A minibinder against a Cloacimonas protein-tyrosine-phosphatase

The starting design is a 71-residue minibinder that lays its first and third helices against a protein-tyrosine-phosphatase from an unclassified Candidatus Cloacimonas. Every structure and binding outcome here is computed, and none has been measured.

Target sequence: MSRILFVCTANICRSPMAEYYFKKLVEENGLNFDVKSAGFLESNQPISENSRLVLLENGIDASAHVSTKINEEVIYGSWLILTMTESHKLGILDKYQNAKLKTFTLSEFSGLKKDIGDPYGMGLKEYRKTYELIKQRCDLIFDKLTK

Starting design: SAELIERLEAEVRDLIMKPPGPGIQGDYEALRRRVEEALKTGSPEEQAILRQMLASLEQMNEFRQRVHENQ

The two are predicted to dock like this:
């Protein structure tokens, strides 16, 4: 079992950026483990246009992304769960107490402190800033997991 | 006891967050043994938690082995 799960509220803004960036890191390094993302809201929603554009600016095509609502399969089928905020972490643990051992915030796991703020309803510039914060943490996490 | 369970849980989380390095395999093996030993005398509720700890440790070890094999 090698799945890493990234989590945010709707799975259309923040966690797809993490998923697709981390997939790029995995592919570029010839590794073989699974990367997914999920959220607390409805499944089958497309990635936000601003997240898609920011990823595309960085050479990453996420146009096929559809949101996944958190469920038992994605939670218990993942060995490591990384949330954008402390609130997301607590929300998972409220329903899935058995995930406590493997659920951390993205910042916590990367040795940084600041939660990843929600860019929803803001312009492309804020989405780019959000992407850079996510990328920074993903780079640190990837290095930690692969050293 | 509840204190032992909490202590073991914290150690498992710390090991999962710990970067690879000298002694990590020994730390994994020592912690796994302590959890297995606690299983022998735990209540049914404690045993359920301890089995989840073993599952998380096994998944972490498997992941680290896969990364090592691909380098």

On binder helix 1, Glu9 and Val12 rest on the target's Leu101. Arg13 forms a salt bridge with target Glu108 and hydrogen bonds to the backbone of Lys100 and Thr103, though it also lies near the like-charged Lys89. Binder Ile16 and Met17 cover the target's Phe104 and Phe109, and the loop that follows brings Pro20 to target Lys147. Helix 3 runs from Gln52, beside target Asn98, through Gln59, Met60 and Phe63 on target Trp79, to Asn70 on target Leu31. All substitutions are in the binder, and each variant is compared with the working design, the best one so far.

Relative to the starting design, Glu36Leu makes a better predicted binder and is kept. Position 36 is on helix 2, and neither side chain holds a contact with the target. Binder Arg66 and Val67 now pack against target Phe33. Leucine may help the helices settle together, but any effect on the interface is indirect.

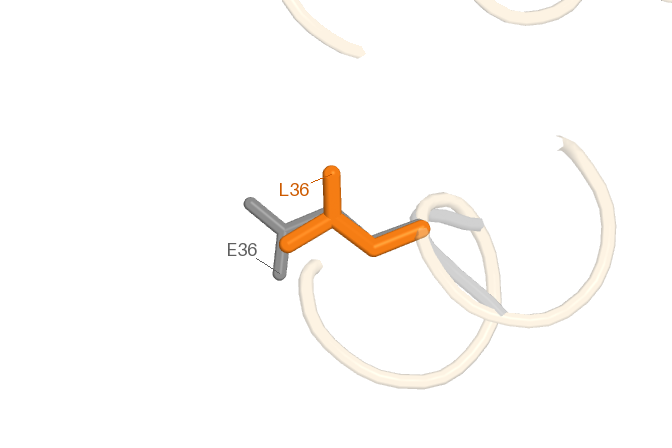
Glu36Leu, with the old binder laid onto the new pose and no target residue near enough to draw; close-ups show old side chains in gray, new ones in orange and the target in blue. Each close-up shows one of several predicted models, with close polar atoms joined by dashes; the text goes by what most predictions agree on, which may be fewer bonds.

With Arg66Asp, predicted binding goes down, and the working design stands. On helix 3, the arginine lies against target Phe33 and hydrogen bonds to the backbone of Asn32. Aspartate loses that bond and only grazes the ring, probably because it is short and cannot donate to a backbone carbonyl.

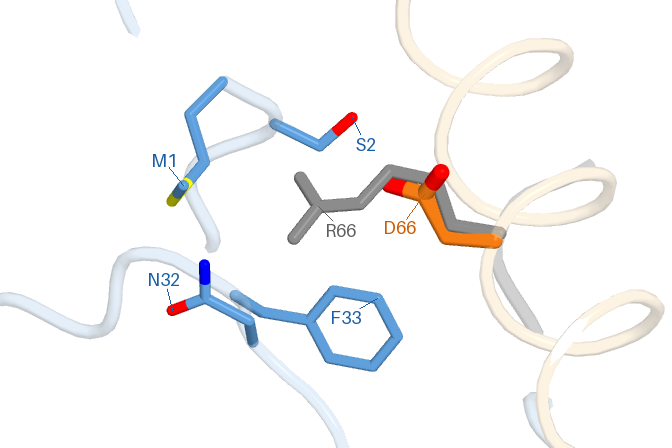
Arg66Asp beside target Met1, Ser2, Asn32 and Phe33.

Met60Ala is modelled as a strongly affinity-reducing change and is dropped. Methionine reaches from helix 3 onto target Trp79, which alanine scarcely meets, and binder Ile16 loses its contacts with Trp79, Leu101 and Lys102. New polar contacts elsewhere do not compensate, which suggests that covering the tryptophan matters more.

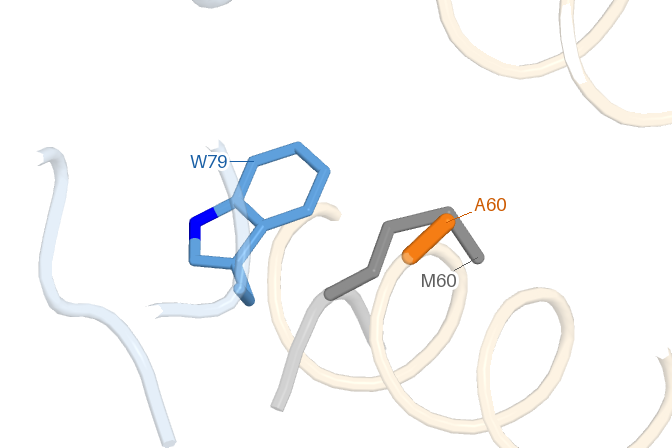
Met60Ala beside target Trp79.

In this binder, Ile16Lys + Met17Ala sharply reduces predicted binding and is discarded. The original helix 1 pair covers target Phe104 and Phe109, with Ile16 also reaching Trp79, Leu101 and Lys102. The variant has no reliable modelled placement. Putting a charge on a hydrophobic patch and stripping away a long nonpolar side chain could each be costly, and their shares cannot be separated.

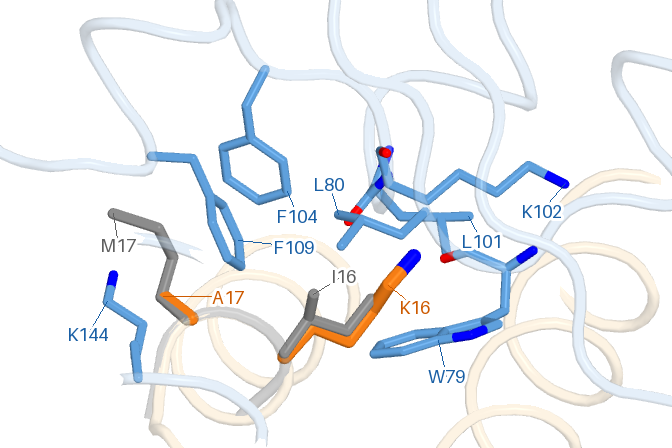
Ile16Lys + Met17Ala laid onto the earlier pose, with target Trp79, Leu101, Phe104 and Phe109 among the residues drawn.

Lys18Arg makes the design a better binder in the prediction and joins Glu36Leu. This loop position keeps its positive charge and has no lasting contact with the target before or after, so the contacts do not explain the gain.

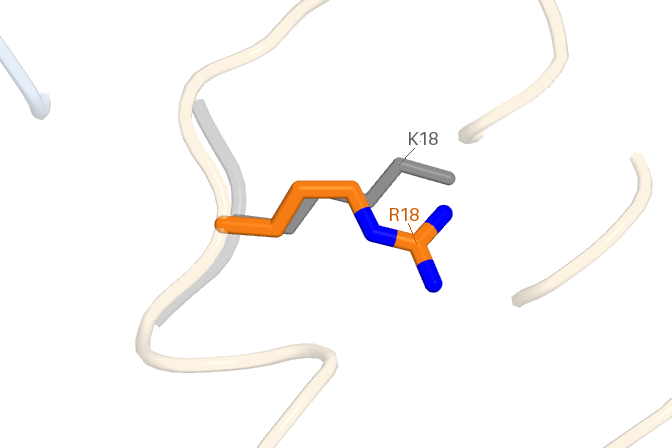
Lys18Arg, with no target residue near enough to draw.

For Asn70Gln, computed binding moves downward, so the working design keeps asparagine. Both amides pack on target Leu31 from the end of helix 3, but the longer glutamine hydrogen bonds to the backbone of Asn32 instead of Asn29. Binder Ile16 also loses some packing, though this need not be the cause.

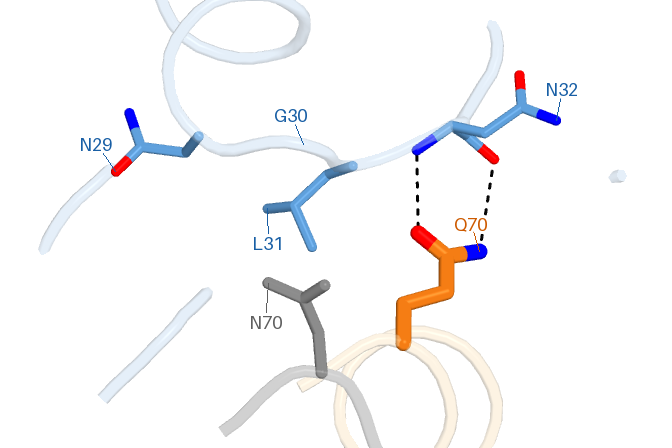
Asn70Gln beside target Asn29, Gly30, Leu31 and Asn32.

Met17Phe + Pro20Asp + Gln52Met + Val67Leu is predicted to lower affinity greatly and is set aside. The original residues meet the target at Phe104 and Phe109 (Met17), Leu145 (Pro20), Tyr76 and Asn98 (Gln52), and Phe33 and Thr146 (Val67). The variant cannot be placed with confidence. A rigid ring at 17 or a charge beside Leu145 could be responsible, but no substitution is isolated.

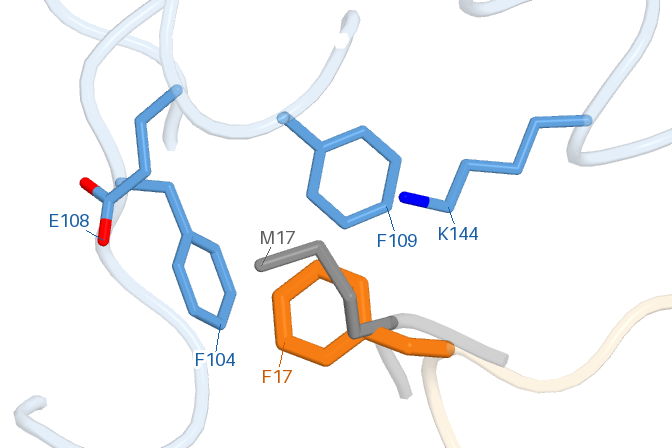
Met17Phe beside target Phe104, Glu108, Phe109 and Lys144.

Ser43Thr + Gln52Asn reduces modelled binding and is not kept. Loop position 43 has no steady target contact with either residue. At 52, the shorter asparagine gives up target Tyr76 but stays on Asn98 and adds a hydrogen bond to its backbone. That bond does not make the pair an improvement, and either substitution could account for the loss.

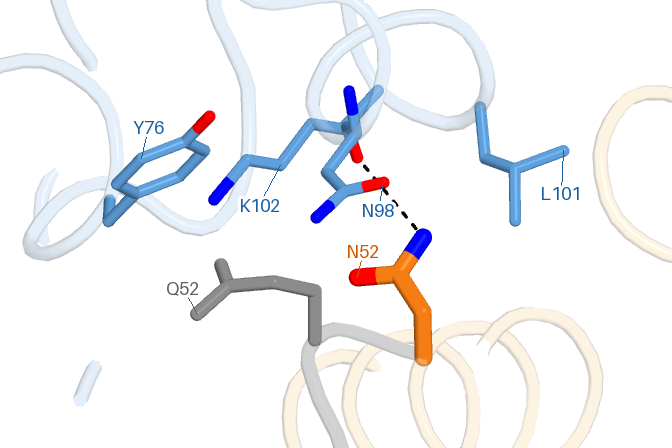
Gln52Asn beside target Tyr76, Asn98, Leu101 and Lys102.

Against the working design, Pro20Leu + Gln52Asn + Ser56Val + Asn70Gln gives a better predicted binder, and all four carry forward. Leu20 keeps proline's contact with target Leu145, reaches Trp79 and forms a backbone-to-backbone hydrogen bond with Lys144, plausibly using the amide hydrogen that proline lacks. On helix 3, Val56 packs on target Leu101, which serine only brushed. Asn52 and Gln70 make the same backbone bonds to Asn98 and Asn32 as in earlier, poorer variants. That points toward Leu20 and Val56 as the source of the gain, although neither is tested alone.

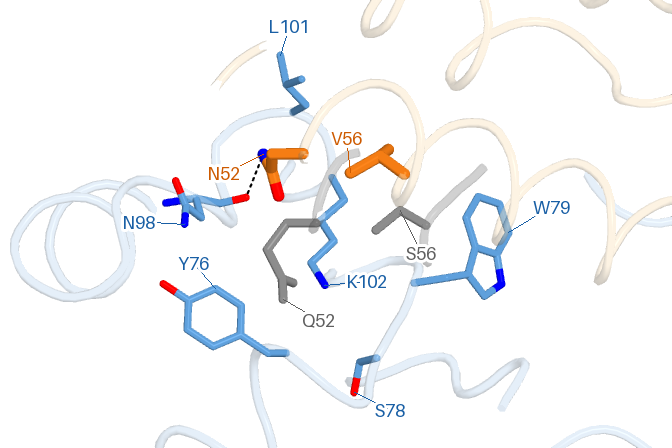
Gln52Asn and Ser56Val, with target Trp79, Asn98, Leu101 and Lys102 among the residues drawn.

With Val12Lys, predicted binding falls steeply, and valine stays. Val12 packs from helix 1 onto target Leu101, whereas the lysine variant finds no dependable binding position. A charged side chain probably suits this nonpolar spot poorly, especially with the target's Lys102 nearby.

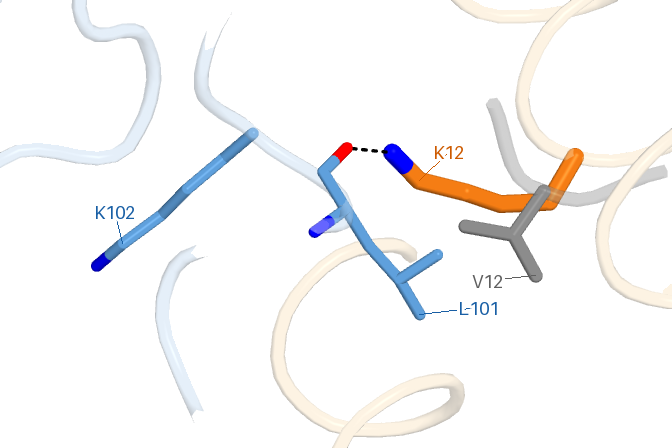
Val12Lys beside target Leu101 and Lys102.

Val56Tyr is an affinity-reducing change in the model and is dropped. Tyrosine keeps valine's contact with target Leu101 and extends to Lys102. Touching more of the target does not help here, perhaps because the large ring fits less comfortably between the two proteins.

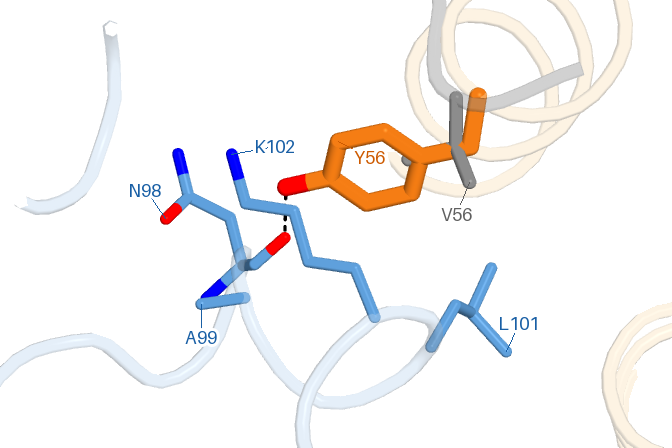
Val56Tyr beside target Asn98, Ala99, Leu101 and Lys102.

In this binder, Pro19Trp cuts predicted binding by a large margin and is rejected. The loop proline only skims target Lys144, while tryptophan packs on Trp79, Lys144 and Leu145 and hydrogen bonds to the Leu145 backbone. However, binder Leu20 shifts toward Thr146 and Lys147, losing both Trp79 and its backbone bond to Lys144. The bulky ring seems to displace its neighbour, and the loop may also miss proline's rigidity.

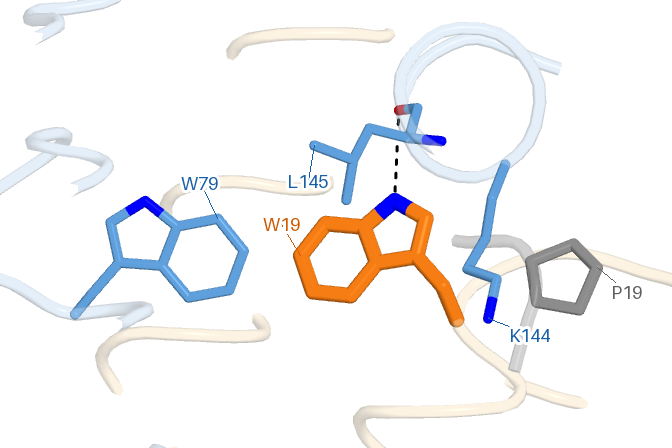
Pro19Trp beside target Trp79, Lys144 and Leu145.

Val12Ile makes a roughly equivalent predicted binder, so the working design retains valine. Both side chains pack on target Leu101. Together with the lysine result, this suggests that the position needs nonpolar character and tolerates an extra carbon without profiting from it.

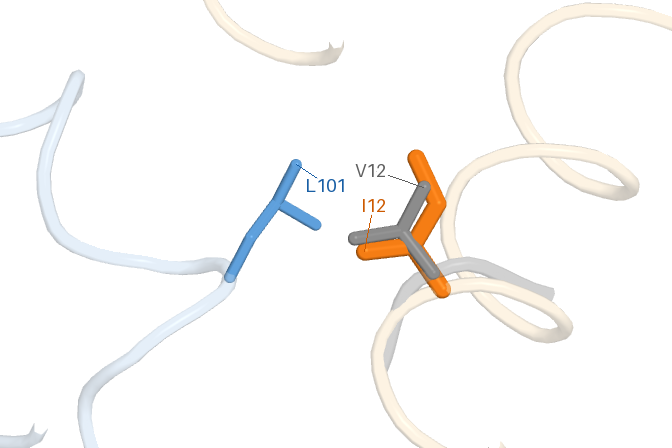
Val12Ile beside target Leu101.

For Ile16Leu + Met53Ala, the computed direction of binding is upward, and both substitutions are adopted. Ile16 in the working design packs on target Phe104 and Phe109. Leu16 keeps Phe104 and trades Phe109 for Trp79 and Lys102, while binder Leu20 comes off Trp79. On helix 3, alanine gives up most of Met53's contact with target Leu101. Leucine's branching may fit the patch better, or the smaller residue at 53 may ease the packing; the pair does not reveal which.

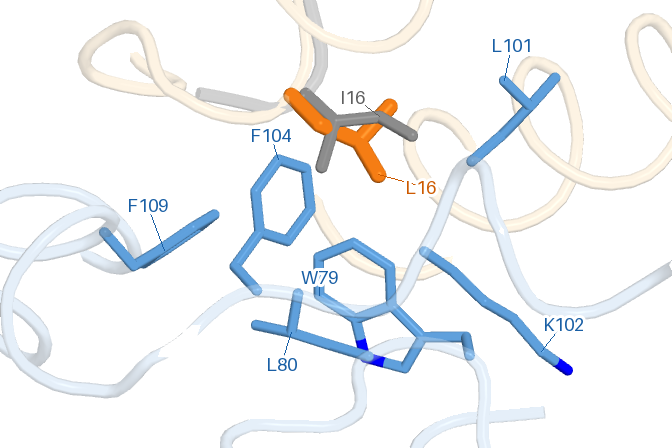
Ile16Leu, with target Trp79, Lys102, Phe104 and Phe109 among the residues drawn.

Met60Ala + Arg66Asp is expected to lower affinity and is not adopted. Here alanine still touches target Trp79, though it offers less surface than methionine. Position 66 now has no steady target contact as either arginine or aspartate, so the earlier contacts with Asn32 and Phe33 cannot explain this loss.

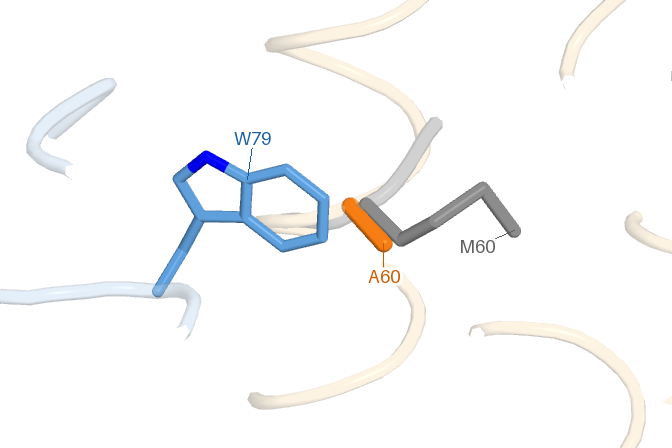
Met60Ala beside target Trp79.

Glu3Ala leaves predicted binding essentially unchanged, and glutamate stays. Neither residue engages the target from this position near the start of helix 1, so the charge appears dispensable for the interface.

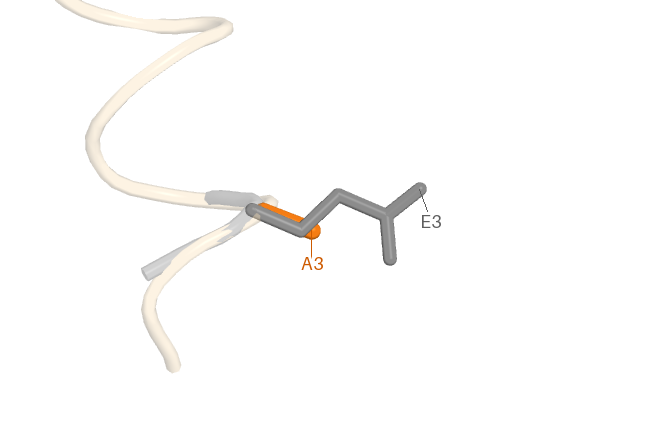
Glu3Ala, with no target residue near enough to draw.

Made alone in the present working design, Met60Ala gives a poorer predicted binder, and methionine remains. Alanine again touches target Trp79, and the penalty is milder than when this substitution was first tried. It also shows that the paired variant did not need Arg66Asp to lose ground. Methionine's longer side chain probably covers the ring more fully.

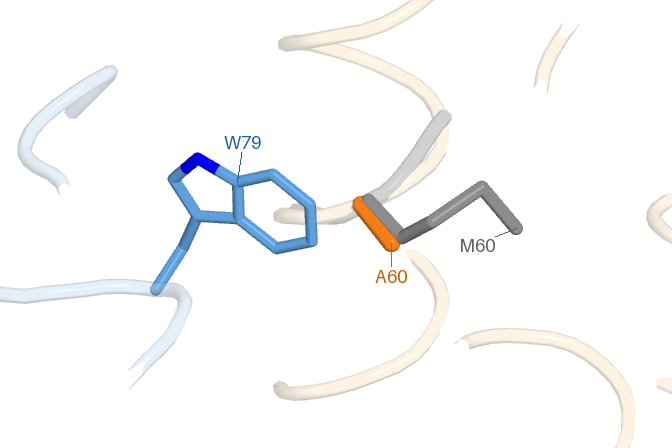
Met60Ala beside target Trp79.

The best design overall carries Ile16Leu + Lys18Arg + Pro20Leu + Glu36Leu + Gln52Asn + Met53Ala + Ser56Val + Asn70Gln. It is predicted to bind far better than the starting design, with a confidently modelled interface.

Final design: SAELIERLEAEVRDLLMRPLGPGIQGDYEALRRRVLEALKTGSPEEQAILRNALAVLEQMNEFRQRVHEQQ

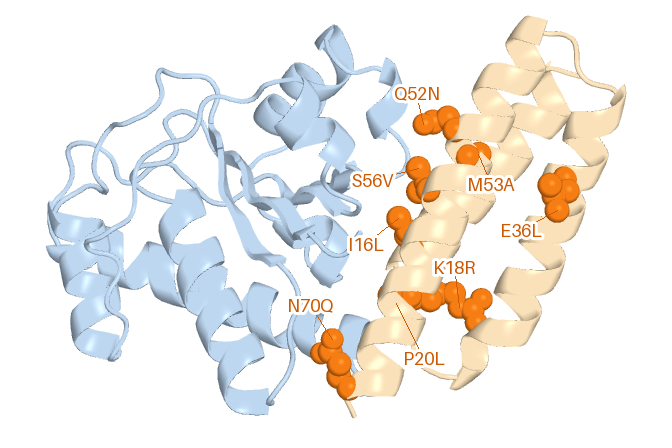
The whole final complex, with the target in pale blue, the binder in pale orange and side chains that differ from the start as orange spheres.

The predictions favor nonpolar cover of the target's Trp79, Leu101, Phe104 and Phe109. The best-supported choices in the binder are valine or isoleucine at 12, valine over tyrosine at 56, and methionine over alanine at 60. Leu16 and Met17 cover the aromatic patch, and Pro19 followed by Leu20 brings the loop against target Lys144 and Leu145, although the evidence for 16, 17 and 20 comes from combined substitutions. Binder Arg13 at target Glu108 and Phe63 at Phe33, Trp79 and Leu145 are present from start to finish but are never varied.

At the edges, the favored design has amides at 52 and 70 bonding to the target backbone, though neither substitution is shown to help alone. Leu36 and Arg18 improve predicted binding without steady target contact. The predictions argue against lysine on the hydrophobic face, large rings at 19 or 56, a short side chain at 60 and aspartate at 66. Added contacts are no guarantee of better predicted binding, particularly when they displace a well-placed neighbour.